Designing a minibinder against a Brevundimonas winged helix-turn-helix protein

The binder covers two neighbouring features of its target, a winged helix-turn-helix domain-containing protein from Brevundimonas. One is an exposed strand near the N-terminus, and the other is a largely hydrophobic face of the C-terminal helical stretch. No assay stands behind this account: every structure and every effect on binding is a computational prediction.

Target sequence: MTETSFQLWFRLRSPKGAIGPGKVRLLEAVRETGSLSAAARTQGMSYRRAWQLVDDARTAAGCALIATTQGGRGGGGASLTAAGAQLVDEYRRLEAAMNALAHDALARIDALNEEG

Starting binder, 75 residues: SEEGEIVIKLISPKELSEEEREVFAEIGKELAKFAVKELGMPPVFEEVEWKDNRVLVRAILEDLEDEEEEEEEEE

The two are predicted to dock like this:
Amino acid sequence: MTETSFQLWFRLRSPKGAIGPGKVRLLEAVRETGSLSAAARTQGMSYRRAWQLVDDARTAAGCALIATTQGGRGGGGASLTAAGAQLVDEYRRLEAAMNALAHDALARIDALNEEG
Amino acid sequence: SEEGEIVIKLISPKELSEEEREVFAEIGKELAKFAVKELGMPPVFEEVEWKDNRVLVRAILEDLEDEEEEEEEEE
């Protein structure tokens, strides 16, 4: 049983910027935690850097990906816009499809790497 | 003109032999073609780069409505 493994990483670039796994993980963390501050902490980055990534992602996508509330300072929340949720979902769907394709292809090619 | 691209990395937990790198490169190319089709644009150019335990594949997502088609006919 010779199962070759790998990690898939991909990034989509346009003239306006790029969307890669780091920005997607941060957006997912915002959805899960309801707070950019908490999301940044789960990703091991400062709040300021998290805002930079969110702004970079907004620029790359051409639309707002996060909605914030101004209820209480320091207590305000954050959530994904409809576009933000769609972006994350489509990114993960594409990732899953590519992983499935790669495993199929690798299984057929692994027969060439058999050794006794 | 500036066009989009997709960059794909296949990262092995083990060091890759030369033969294994070629296999990963072919898989990366197929993934790039698949991704570009899912995004609705065919790739114009593919580039493969090897480094240590990873293979990098880059596919250019280009809408052929601009000058590049005319540049190819410069002869």

The binder's first strand pairs with the target's, making backbone hydrogen bonds from binder positions 5, 7, 9 and 11 to target R13, R11, W9 and Q7. The binder's first helix lays V23, I27, L31, F34, A35 and E38 along the target from I109 back to R93, while binder F24 reaches target T4 and F6. Each trial changes the template, meaning the best design so far.

Trial 1. Following I11D, the complex shows impaired predicted binding. This strand position keeps its backbone hydrogen bond to target Q7. Elsewhere, binder V7 loses target W9 and binder L10 gains target L8. Aspartate is charged and favors strands much less than isoleucine does, so it may unsettle the pairing. The change is dropped.

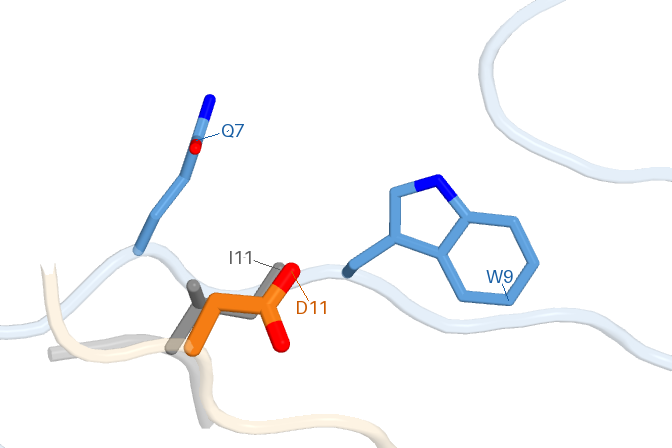
I11D beside target Q7 and W9, with the old side chain in gray, the new one in orange and target residues in blue. Only one of the repeated predictions is pictured each time, with dashes for its possible hydrogen bonds; a bond that most other predictions lack is treated as absent in the text.

Trial 2. What E2K with G4A does to predicted binding is essentially nothing. Both lie in the binder's opening loop. Before and after, position 2 only grazes target P15, and position 4 grazes target R13 and S14. A charge reversal and an added methyl group probably count for little so far out on the rim. The template stays.

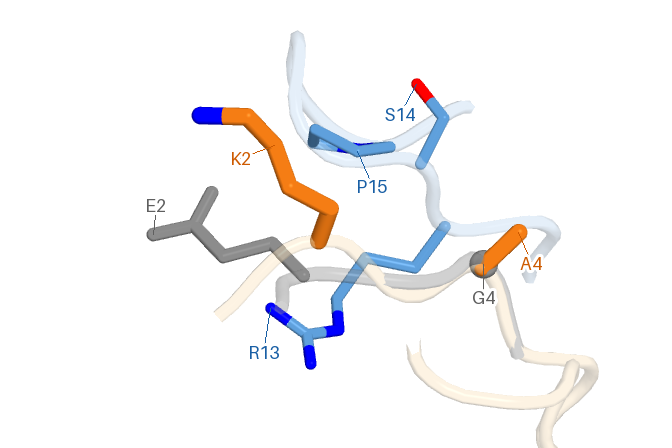
E2K and G4A near target R13, S14 and P15.

Trial 3. For E2D with F24T, the computed call is no difference. The shorter D2 gives up the faint contact with target P15. In the binder's helix, T24 still lies against target F6 but no longer reaches T4. This suggests that the site does not depend on a large aromatic ring at 24. Neither change is kept.

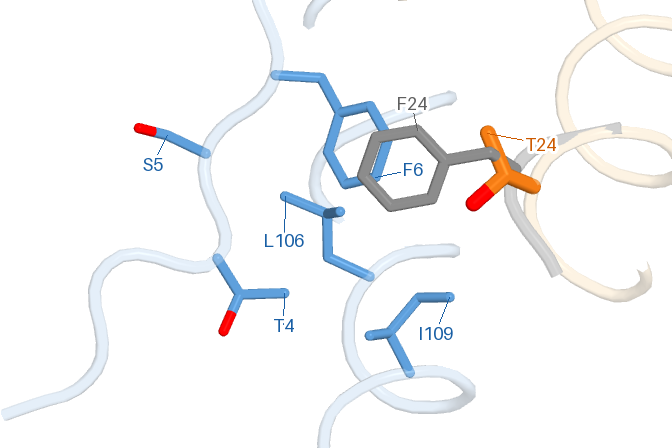
F24T with target T4, S5, F6, L106 and I109.

Trial 4. E2M gets a neutral verdict from the prediction. Where glutamate brushes target P15, methionine makes no lasting contact. A hydrophobic side chain needs a surface to bury against, and this loop position appears to offer none. The template keeps E2.

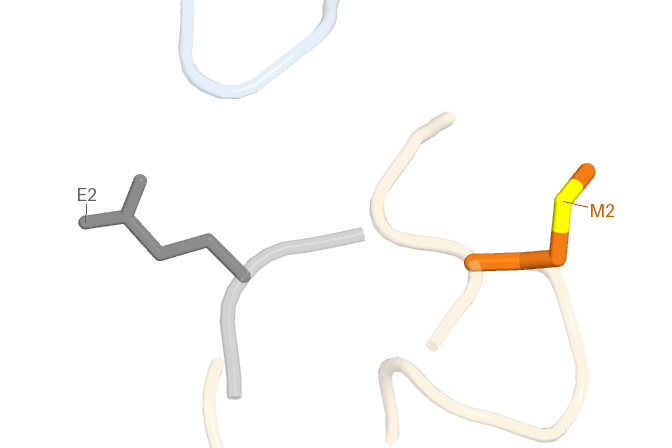
E2M, with the old binder laid onto the new pose and no target residue close enough to draw.

Trial 5. When E5G is introduced, the predicted complex is tighter. E5, at the start of the binder's strand, packs against target R13 and forms a salt bridge with it. Glycine gives up both and keeps only the backbone hydrogen bond, while neighbouring binder I6 gains contact with target F10. An exposed salt bridge can be worth little, since water competes for both charges, and glycine's flexibility may let the strand settle better. E5G enters the template.

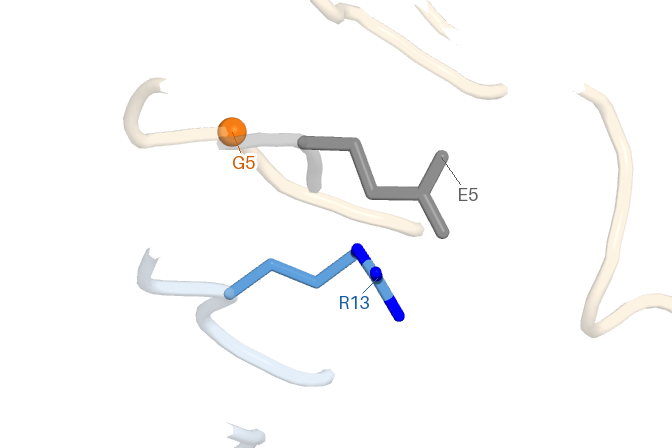
E5G opposite target R13.

Trial 6. After E30I, F34L and L39I, the binder is predicted to hold the target more loosely than the template does. All three sit in the first helix. I30 makes firmer contact with target L101 than glutamate does. However, L34 retains only target A97 and M98, losing the ring's contacts with L94 and L101, and I39 loses target L94 too. Binder E2 also slips off target P15. Thinner coverage of the hydrophobic face is a plausible cause, though no single change can be blamed. All are discarded.

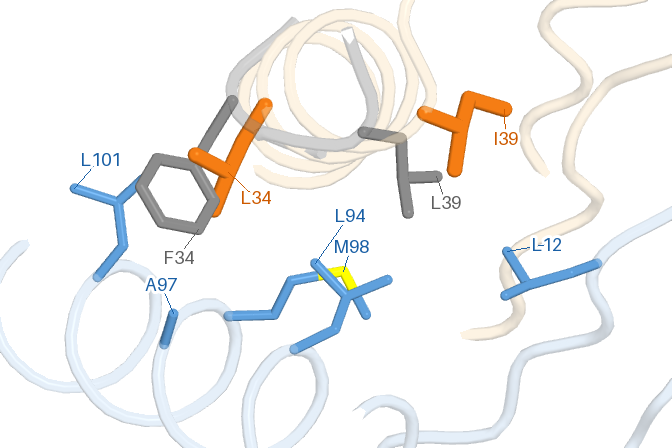
F34L and L39I with target L94, A97, M98 and L101.

Trial 7. Following E30Q, the complex shows unchanged predicted binding. The amide skims target L101 just as the acid does, so the charge at this edge of the helix seems unimportant. Binder E2 again loses target P15, here with no evident cost. The template is retained.

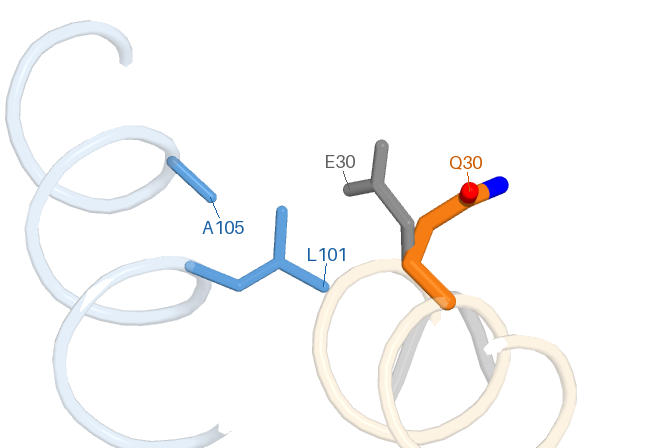
E30Q near target L101 and A105.

Trial 8. E67N does essentially nothing to predicted binding. E67, in the binder's acidic second helix, forms a salt bridge with target R13, whereas asparagine has no persistent contact. That charge pair appears dispensable, but removing it brings no benefit, and E67 stays.

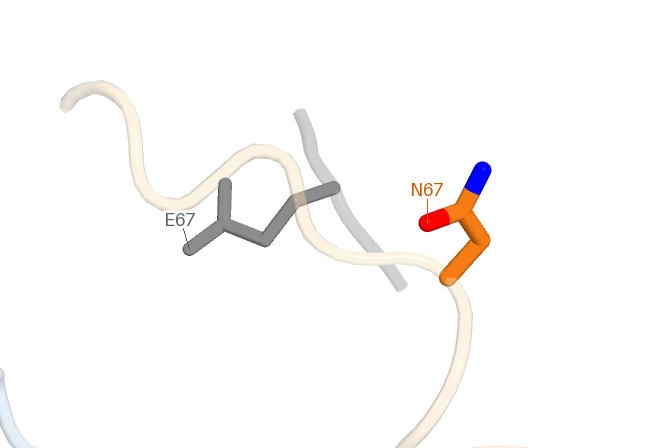
E67N, with the old binder laid onto the new pose and no target residue within drawing range.

Trial 9. For I11L, E30I and A35I together, the computed call is worse. L11 preserves the backbone bond to target Q7. In the helix, I30 only brushes target A105, and position 35 trades target L94 for M98. Contacts between binder F34 and target L94, binder I6 and target F10, and binder E2 and target P15 disappear. The added bulk may shift the helix, or leucine may suit the strand less well than isoleucine. The trial cannot separate these possibilities, and the set is dropped.

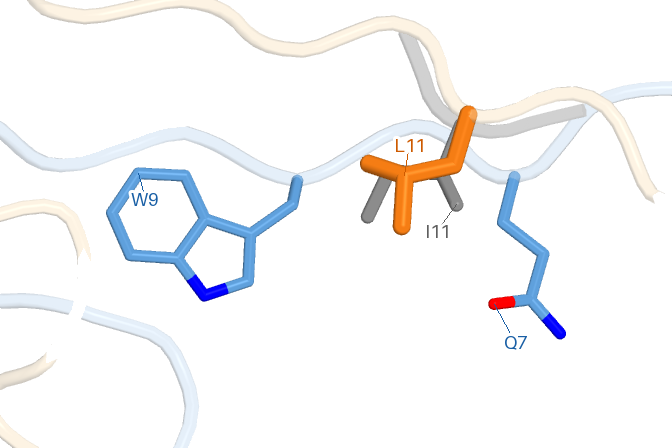
I11L beside target Q7 and W9.

Trial 10. V7E with A35V earns a predicted gain. E7 keeps valine's backbone bond to target R11, and its side chain now lies against both R11 and R13, forming salt bridges with them. V35 moves from target L94 to M98, and binder E38 packs more closely against target R93. Binder I6 loses target F10 and binder F34 loses target L94, as in trial 9, so those losses alone cannot decide the outcome. Placing an acid beside two arginines is an attractive explanation, but valine may share the credit. Both changes join the template.

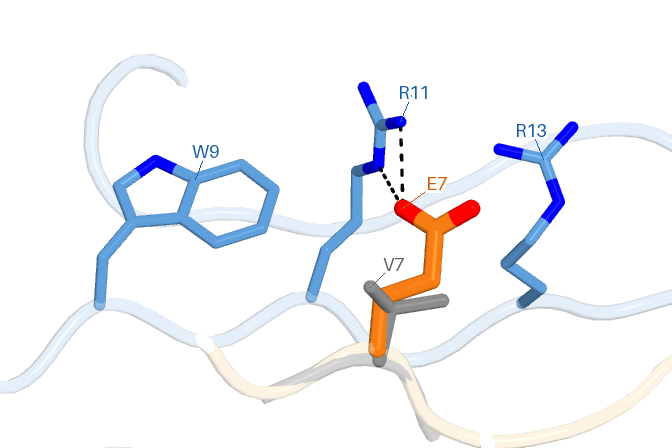
V7E with target W9, R11 and R13.

Trial 11. When E30P and L31I are introduced, the predicted complex is weaker. P30 only skirts target L101 and A105, while I31 keeps target M98 and A102 but loses L101. Along the same helix, binder I27, V35 and E38 lose packing with target A105, M98 and R93, respectively. New contacts from binder I6, L10 and I11 on the strand do not compensate. Proline cannot donate a helical hydrogen bond, and isoleucine branches close to the backbone, so either could distort the fit. Neither is kept.

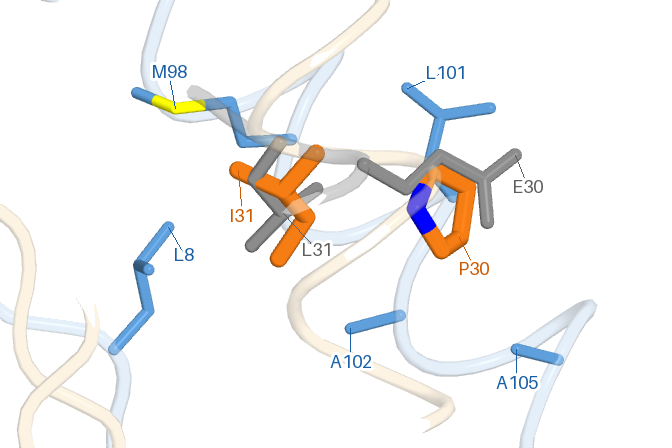
E30P and L31I with target M98, L101, A102 and A105.

Trial 12. After E3L and E38M, the binder is expected to hold on about as tightly as the template. L3, in the opening loop, just brushes target L12 and R13. M38 gives up the salt bridge to target R93 and keeps only a light touch on L94. Meanwhile binder G4 gains a backbone bond to target R13, and binder I6 regains target F10. Either the R93 bridge is worth little or these gains offset it. The template stands.

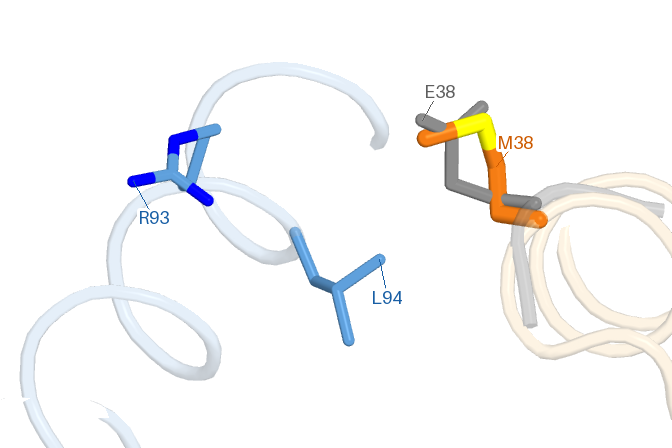
E38M near target R93 and L94.

Trial 13. Following I6W, the complex shows impaired predicted binding. Tryptophan rests on target L12, as isoleucine does. Binder I8 gains target F10 and M98, and binder F34 regains target L94, while binder E38 loses some packing against target R93. These contacts do not explain the decline, although the large ring may be hard to accommodate at this strand position. I6 is retained.

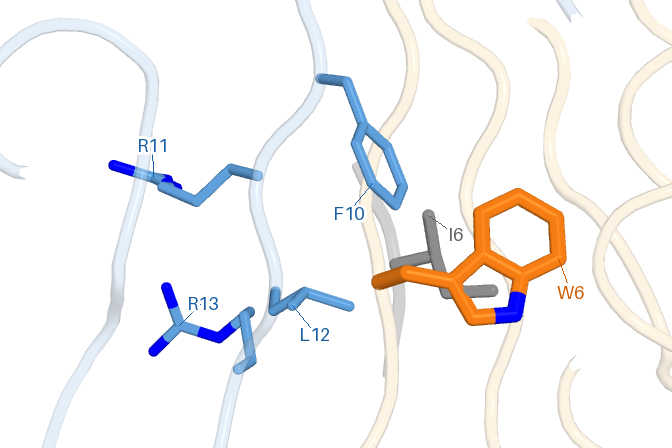
I6W with target F10, R11, L12 and R13.

Trial 14. What I27T with K51G does to predicted binding is improve it. Threonine, smaller and more polar than isoleucine but similarly branched, keeps the helix contacts with target A102, A105 and L106. Loop position 51 has no regular target contact either way. Binder L10 gains target L8 and binder E20 gains target I109, while binder F24 leaves target T4 and E38 eases off target R93. The smaller residue at 27 may let the helix reseat, or glycine may relax the binder's loop. Both changes are carried forward.

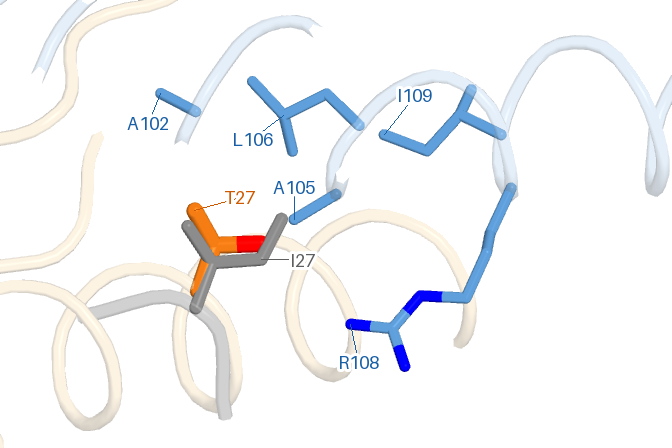
I27T with target A102, A105, L106 and I109.

Trial 15. For E7S with I8M, the computed call is far worse. In the template, E7 lies against target W9, R11 and R13, with a salt bridge to R11. Serine keeps only the backbone bond. M8 settles on target F10, which isoleucine merely brushes, and binder I6 gains F10 as well. In the helix, binder F24 loses target I109 and T27 loses target L106. Stripping away the contacts at 7 is a likely cost, and methionine may also disturb how the binder's strand and helix sit together. The pair is rejected.

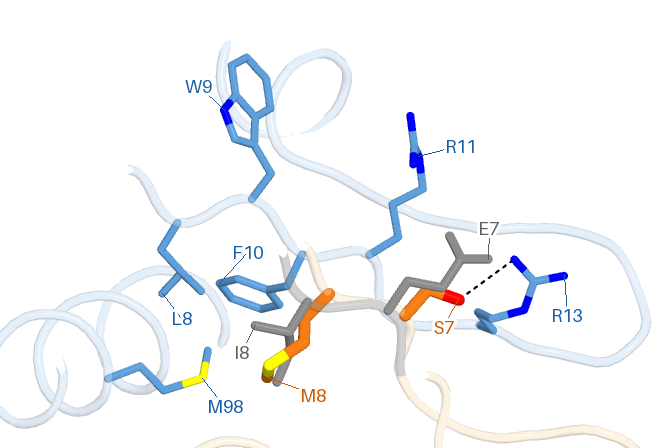
E7S and I8M with target W9, F10, R11 and R13.

Trial 16. V23I, F24Y and E69Q together receive a predicted verdict of gain. I23 keeps target I109 and exchanges L106 for R108. Y24 stays on target L106 and I109 but leaves F6, and binder E19 now reaches target L112. Position 69, in the second helix, has no stable target contact before or after. The first helix thus covers more of the target's C-terminal end, which may explain the benefit, though no change is tested alone. All three enter the template.

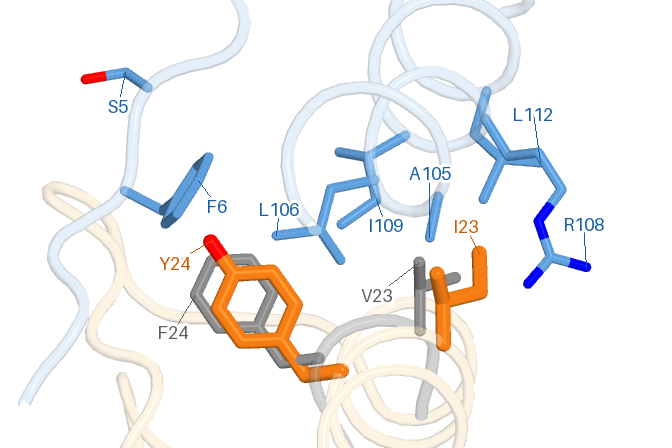
V23I and F24Y with target F6, L106, R108, I109 and L112.

Trial 17. When L10K, L31E and E38I are introduced, the predicted complex is far weaker. No reliable pose emerges, so the new contacts cannot be described. In the template, strand residue L10 packs against target F6 and L8, helix residue L31 against M98 and L101, and E38 against L94 while bridging to R93. Since trial 12 tolerates losing that bridge, the likelier cause is placing charges at two hydrophobic positions, where burial would cost them their water. None is kept.

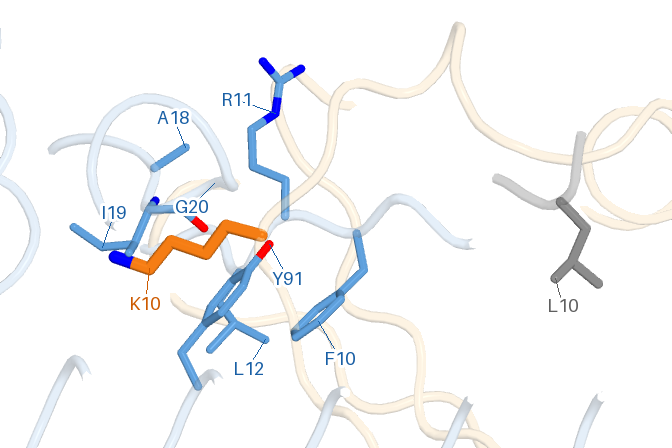
L10K, with the variant laid onto the earlier design's pose, near target F10, R11, L12 and Y91.

The best design overall is the template from trial 16, carrying E5G, V7E, V23I, F24Y, I27T, A35V, K51G and E69Q. Its predicted binding is far better than that of the starting design, and its interface is modelled with confidence.

Final binder: SEEGGIEIKLISPKELSEEEREIYAETGKELAKFVVKELGMPPVFEEVEWGDNRVLVRAILEDLEDEEQEEEEEE

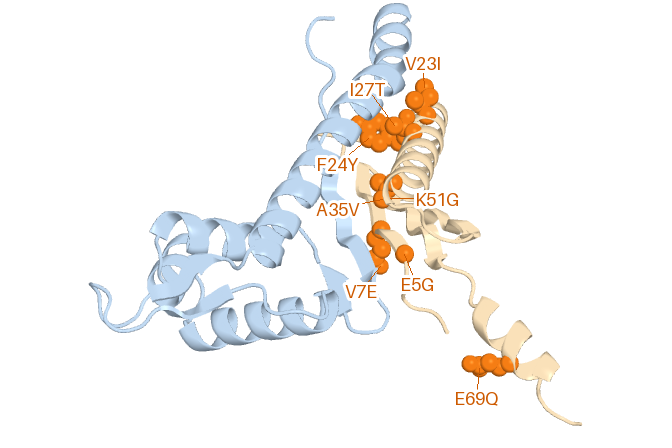
The whole final complex, with the target in pale blue, the binder in pale orange and side chains that differ from the start as orange spheres.

The predictions favor a binder that pairs with the target's strand and covers its hydrophobic helical face. On the binder's strand, positions 5, 7, 9 and 11 supply the backbone bonds. Glycine is preferred to glutamate at 5, and isoleucine to tryptophan at 6 and to aspartate at 11. The best design also has glutamate at 7 beside target R11 and R13, K9 against target W9, and leucine at 10 against target F6 and L8.

On the binder's helix, the favored arrangement puts L31, F34 and V35 over the patch around target M98 and L101, T27 against target A102, A105 and L106, and I23 and Y24 around target I109. These preferences come from combined changes, so each is less certain individually. Binder positions 2 and 67 appear tolerant, and the salt bridge from 38 seems optional. With the same caution about combined changes, the predictions argue against charges at 10 or 31, proline within the helix, a smaller side chain at 34, and serine at 7 paired with methionine at 8.